Client: Which surface of the target, a DUF427 domain-containing protein from Actinomycetota, does this minibinder cover?

Target: MAQGHKITITPTRLHVEVTVDGEKLAASDRPVLLDETGLPTRYYLPREDVRTELLRATSHESTCPFKGQASYWSVEVGGAVHDDLVWSYESPIPEAEGITGLMCFYNERVELTVDGKDWTTA

Starting binder: QLKEILELFEKYAEEYDYEKLIEVFKEFKKYIKENGITEEVKKVIKKIIEEIKDFPPDFRGLLYSIVKQ

In silico complex, binder last:
Amino acid sequence: MAQGHKITITPTRLHVEVTVDGEKLAASDRPVLLDETGLPTRYYLPREDVRTELLRATSHESTCPFKGQASYWSVEVGGAVHDDLVWSYESPIPEAEGITGLMCFYNERVELTVDGKDWTTA
Amino acid sequence: QLKEILELFEKYAEEYDYEKLIEVFKEFKKYIKENGITEEVKKVIKKIIEEIKDFPPDFRGLLYSIVKQ
Repeated sequence: MAQGHKITITPTRLHVEVTVDGEKLAASDRPVLLDETGLPTRYYLPREDVRTELLRATSHESTCPFKGQASYWSVEVGGAVHDDLVWSYESPIPEAEGITGLMCFYNERVELTVDGKDWTTA
Repeated sequence: QLKEILELFEKYAEEYDYEKLIEVFKEFKKYIKENGITEEVKKVIKKIIEEIKDFPPDFRGLLYSIVKQ
């Protein structure tokens, strides 16, 4: 059986907050949700809603055949460095243009809430 | 058990068969819950990390779900 890889990009008015080690790193009322076959929902946030002064760009890059090349940032909180915690597709392929330049945190490595509920229950 | 899990992971990661890859990650997670993080498990984790270091972040996120447990 041939099943295609599917991506759905949905701008929303949900409220997303991201916290790491007690430090709030982002709060947005405009997350763009990316749903991808077999993967958890990703919450892409406008850069203006992210505390980018706490981010340090790294040399890491990756390429997704369905989105393009991702750039990464690390975050230091309370003396702990969280390597490559944040990524962005700054020049995505056309099918993913809806997330251009938005920043995404690994849900699994942060405390991420959606309308006040943990992302695993949202 | 671990050897088979690693072999299947490498196969499906190269085939970009994310549905099967997700199943393998679930089996690895179950194995760790039942056996703990042994030295052999640590070696497998290190190998997986290296194999997927250039993978898209969404696939690498699956590894973090395993380690966080």

Consultant: It lies across target loops and strands bearing an aromatic cluster (Tyr72, Trp87, Tyr89, Tyr106), hydrophobic Leu39 and several charged residues. All structures and outcomes here are computed, and none of these binders has been made or measured.

Client: Each mutation is in the binder, and each mutant faces the current lead. What about P56V+P57V? Pro56 touches target Cys64, and Pro57 sits against the aromatic cluster.

Consultant: It ranks worse, with no reliable placement. The rigid prolines may shape the start of the binder's fourth helix, but their effects can't be separated.

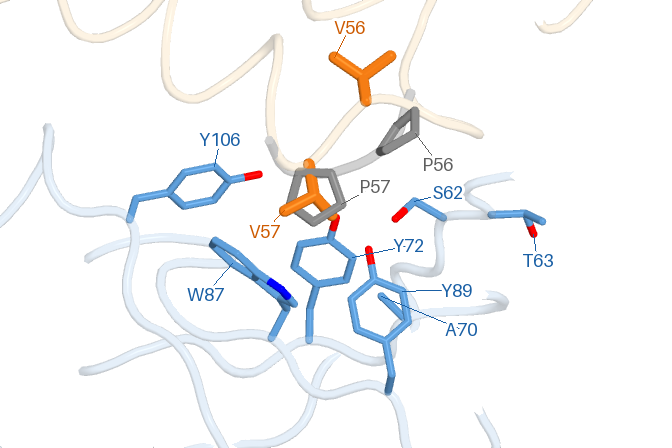
P56V+P57V, with old side chains gray, new ones orange and target residues, including Tyr72 and Trp87, blue. The close-ups each come from a single predicted structure, whose polar contacts are dashed; only those that persist from model to model count as bonds in the text.

Client: And K53V+F59Q? Lys53's backbone hydrogen-bonds to target His60, while Phe59 grazes target Leu39.

Consultant: The modelled interaction gets weaker and the pose is uncertain. Branched valine might distort that binder loop.

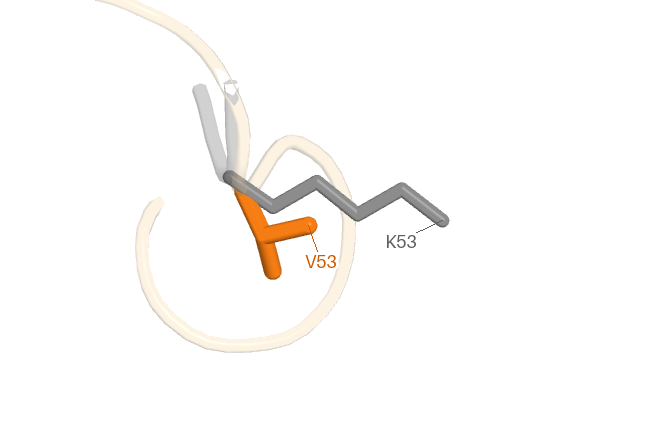
K53V, with no target residue near enough to show.

Client: G61A+L62K? Gly61 skims target Arg42, Tyr106 and Glu108, and Leu62 rests on target Leu39.

Consultant: This mutant is predicted to bind worse and finds no dependable pose. Lysine's charge probably suits a hydrophobic neighbor poorly.

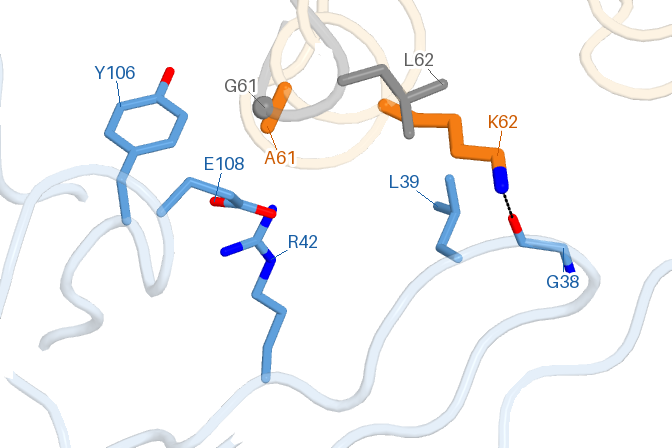
G61A+L62K near target Leu39, Arg42 and Tyr106.

Client: How about Y16H+P56K? Tyr16 has no lasting contact, and Pro56 meets target Cys64.

Consultant: It ranks about the same. Lys56 keeps that contact and forms a salt bridge with target Glu36, perhaps offset by repulsion from target Lys67. Proline seems dispensable here.

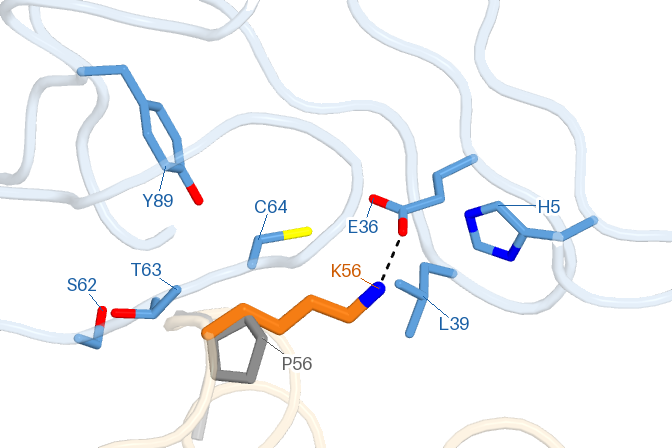
P56K near target Glu36 and Cys64.

Client: G61H+Y64K? Gly61 hardly reaches the target, while Tyr64 lies against target Tyr106 and Arg109.

Consultant: That pair ranks worse, without a trustworthy pose. Histidine may crowd the interface, or lysine may repel the arginine.

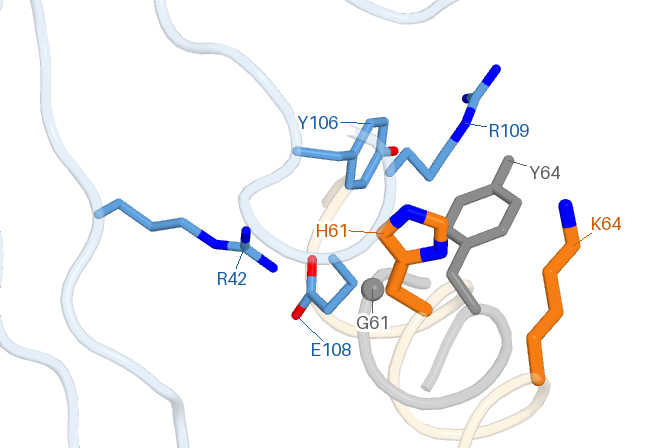
G61H+Y64K near target Tyr106 and Arg109.

Client: E19A+L62I? Glu19 brushes target Gln3, and Leu62 contacts target Leu39.

Consultant: Predicted binding is essentially unchanged. Ile62 touches target Leu39 and Pro40, suggesting that another hydrophobic shape serves equally well.

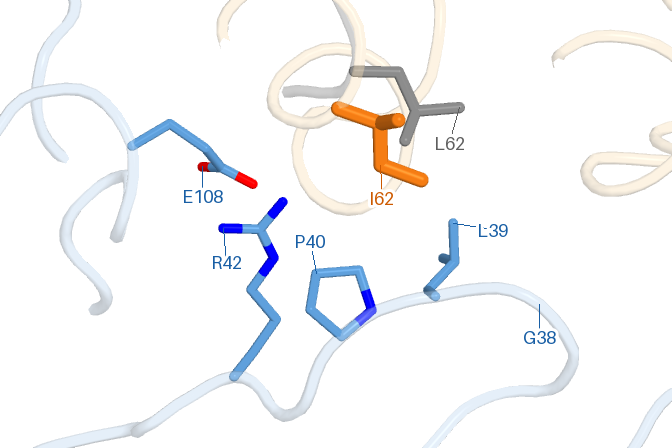
L62I beside target Leu39 and Pro40.

Client: What about I22A+P56L? Ile22 leans on target Gly38, and Pro56 on target Cys64.

Consultant: The modelled interaction weakens, leaving the placement unclear. Since position 56 tolerates lysine, shortening Ile22 is a plausible cause, though leucine could also contribute.

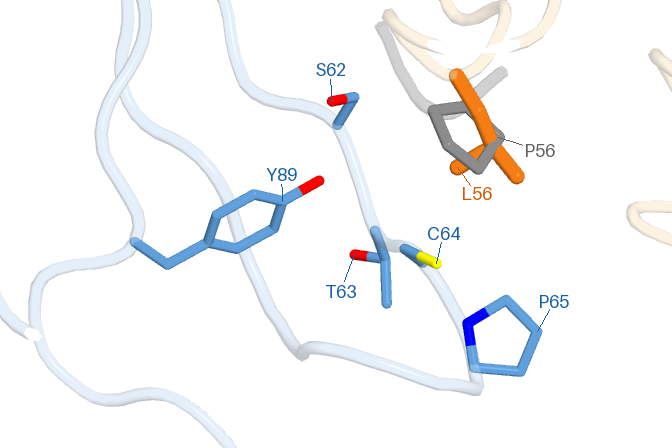
P56L near target Thr63, Cys64 and Pro65.

Client: P57I+Y64I? Pro57 nestles against the aromatic cluster, and Tyr64 against target Tyr106 and Arg109.

Consultant: It is predicted to bind worse, and no convincing pose emerges. Both rings probably fit flat aromatic faces better than branched isoleucine does.

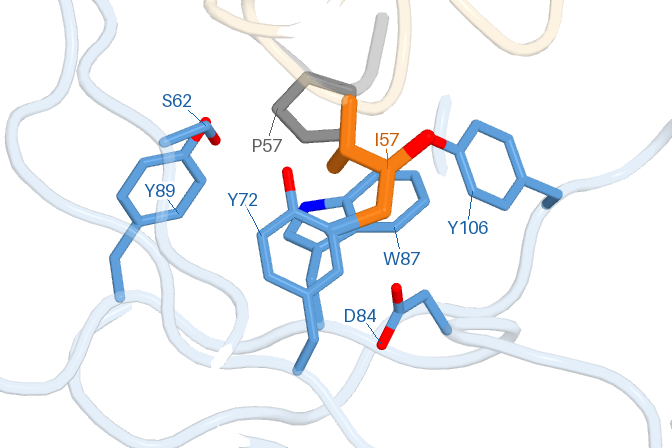
P57I among target Tyr72, Trp87, Tyr89 and Tyr106.

Client: F59V+L62F? Both old residues meet target Leu39, Phe59 only lightly.

Consultant: The ranking holds roughly level. Both replacements contact that leucine and Phe62 adds target Pro40, but binder Tyr64 loses its packing, so gains and losses may cancel.

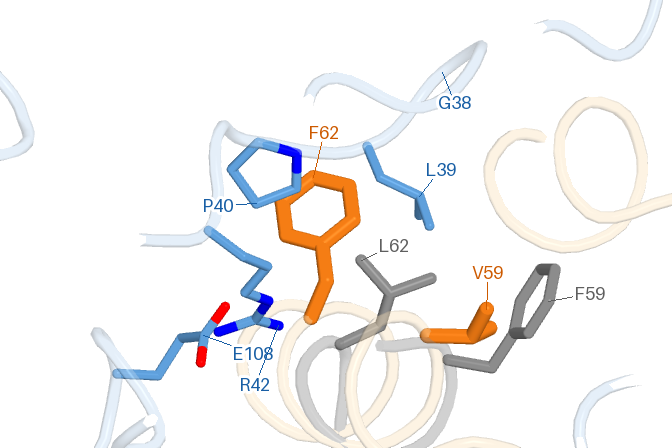
F59V+L62F beside target Leu39 and Pro40.

Client: D58S+S65G? Asp58 forms salt bridges with target Arg42 and Lys67 but sits near target Glu36. Ser65 grazes target Glu108.

Consultant: This ranks better and replaces the starting binder as the current lead. Ser58 makes a backbone hydrogen bond to target Arg42, Gly65 stays marginal, and binder Leu62 reaches target Pro40. Relieving the repulsion between acids may outweigh the lost salt bridges, although neither mutation is isolated.

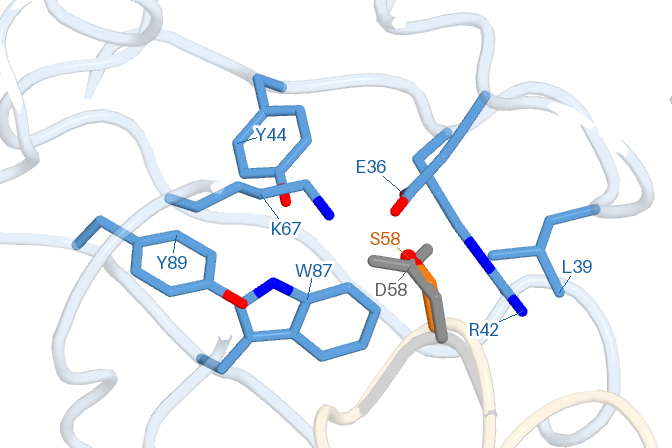
D58S near target Glu36, Arg42 and Lys67.

Client: From there, S58A+Y64F? Ser58 bonds to target Arg42, and Tyr64 touches target Tyr106 and Arg109.

Consultant: The modelled interaction stays about as strong. Those contacts all persist, so neither hydroxyl appears essential.

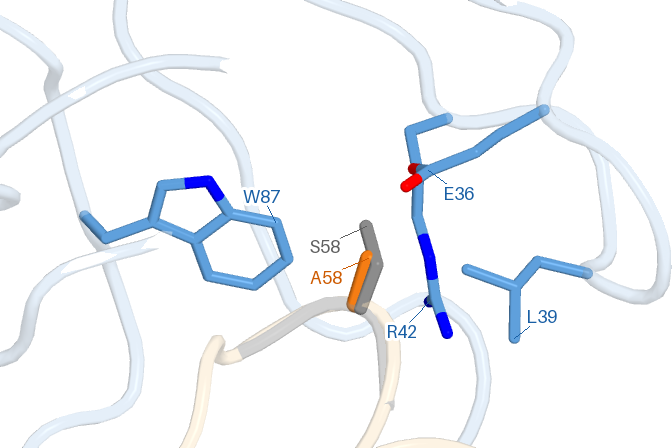
S58A near target Glu36 and Arg42.

Client: I32V+K68M? Ile32 makes no consistent contact, while Lys68 lies against target Glu108.

Consultant: The pair is predicted to bind better, and both carry forward. Met68 keeps that contact. Binder Pro57 gains a backbone hydrogen bond to target Tyr106, while Ser58 trades its bond for contact with target Leu39. Subtle reseating may help, but the contacts give no clear explanation.

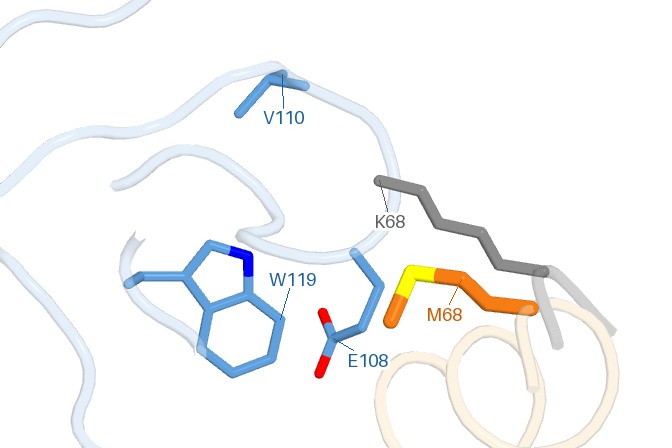
K68M near target Glu108, Val110 and Trp119.

Client: D54K+L62Q? Asp54 skims the target from His60 to Thr63, and Leu62 rests on target Leu39.

Consultant: It ranks far worse. The binder shifts, Gln62 meets target Pro40 and Glu108, and binder Ile22 leaves target Gly38 and Leu39. As with lysine, a polar residue at 62 may undermine the hydrophobic patch.

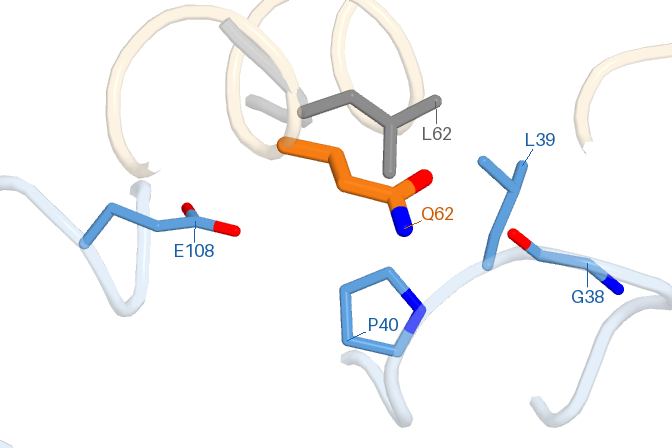
L62Q near target Leu39, Pro40 and Glu108.

Client: P56A+G61E? Pro56 touches target Cys64, and Gly61 brushes target Arg42, Tyr106 and Glu108.

Consultant: The modelled interaction gets much weaker, with no reliable pose. Every replacement of Gly61 so far accompanies a loss, suggesting limited room, though each comes with another mutation.

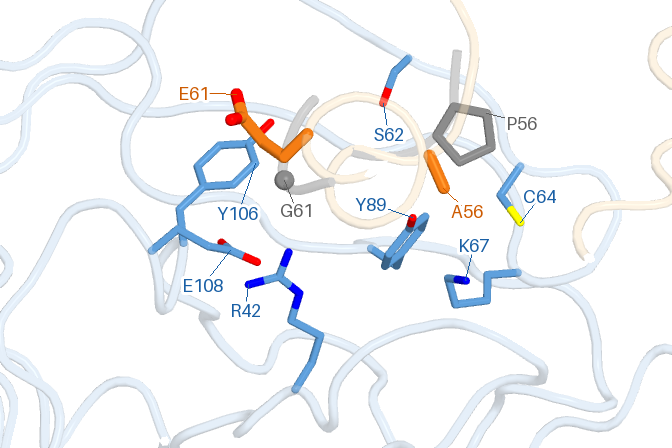
P56A+G61E near target Cys64, Arg42 and Glu108.

Client: Y64L+G65H? Tyr64 now contacts target Tyr106, Glu108 and Arg109, while Gly65 just reaches that glutamate.

Consultant: This one ranks worse. The binder moves, with His65 against target Glu108 and Leu64 lacking a stable partner. Leucine probably cannot replace the ring's broad surface.

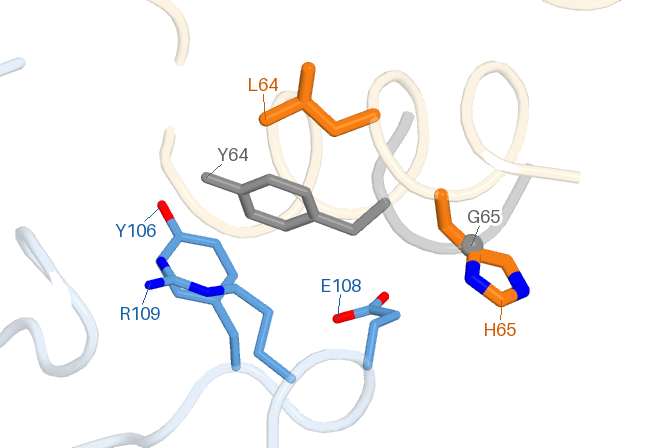
Y64L+G65H near target Tyr106, Glu108 and Arg109.

Client: I48M+R60M? Ile48 has no regular target partner, and Arg60 lies on target Tyr106.

Consultant: The modelled interaction gets stronger, making this the current lead. Met60 keeps the contact, while Met48 gains none. Binder Asp54 pairs backbones with target Thr63, and target Arg109 gains a hydrogen bond with binder Tyr64 and contact with binder Met68. Uncharged methionine may suit the aromatic face better, though M48's contribution, perhaps within the fold, can't be excluded.

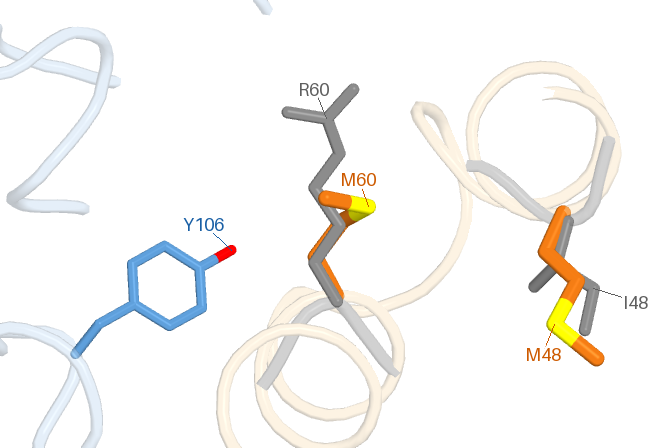
I48M+R60M, shown with target Tyr106.

Client: K53S+Y64M? Lys53's backbone bonds to target His60, and Tyr64 engages target Tyr106 and Arg109.

Consultant: It is predicted to bind far worse, and its placement is unresolved. Losing the aromatic ring is again a likely cause, although serine could also alter the loop.

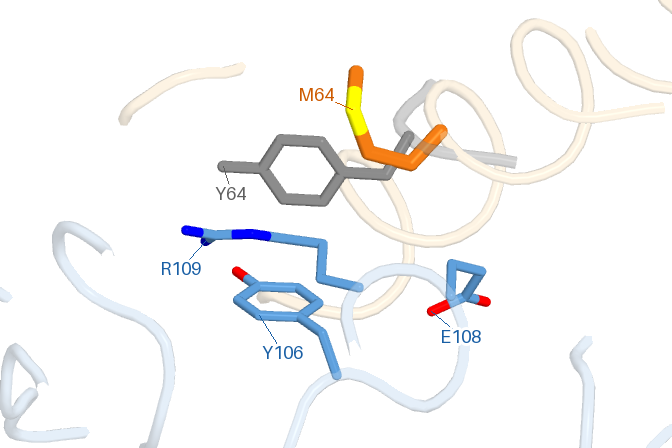
Y64M near target Tyr106 and Arg109.

Client: Which design comes out best overall?

Consultant: The one carrying I32V+I48M+D58S+R60M+S65G+K68M, which ranks far better than the start and has a confidently predicted interface.

Final binder: QLKEILELFEKYAEEYDYEKLIEVFKEFKKYVKENGITEEVKKVIKKMIEEIKDFPPSFMGLLYGIVMQ

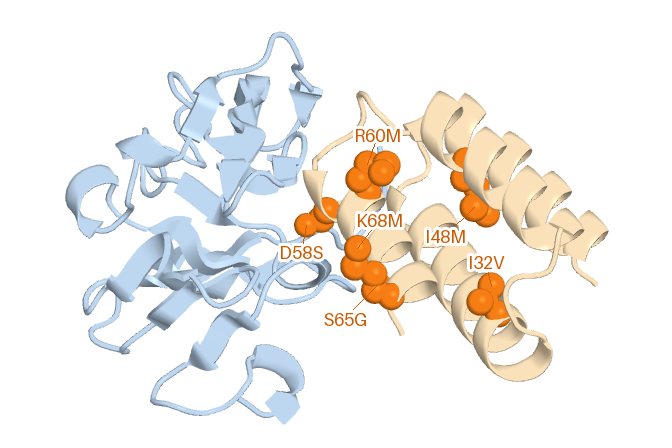
The final complex, with target pale blue, binder pale orange and mutated side chains as orange spheres.

Client: So what does this target want from a binder?

Consultant: The predictions favor an interface built around the binder's fourth helix: proline at 57 against the aromatic cluster, a hydrophobic residue at 62 against target Leu39, and tyrosine or phenylalanine at 64 against target Tyr106 and Arg109. They also favor a small neutral residue at 58, glycine at 61, and methionine at 60 and 68. Around that core, binder Ile22 covers target Gly38 and Leu39, binder Tyr18 covers target Pro65 and Phe66, and the binder's backbone at 53 and 54 supplies hydrogen bonds.

Because the mutations come in pairs, each preference is an inference. With that caution, the predictions argue against replacing the binder's Pro57, enlarging Gly61, putting a polar side chain at 62 or removing the ring at 64.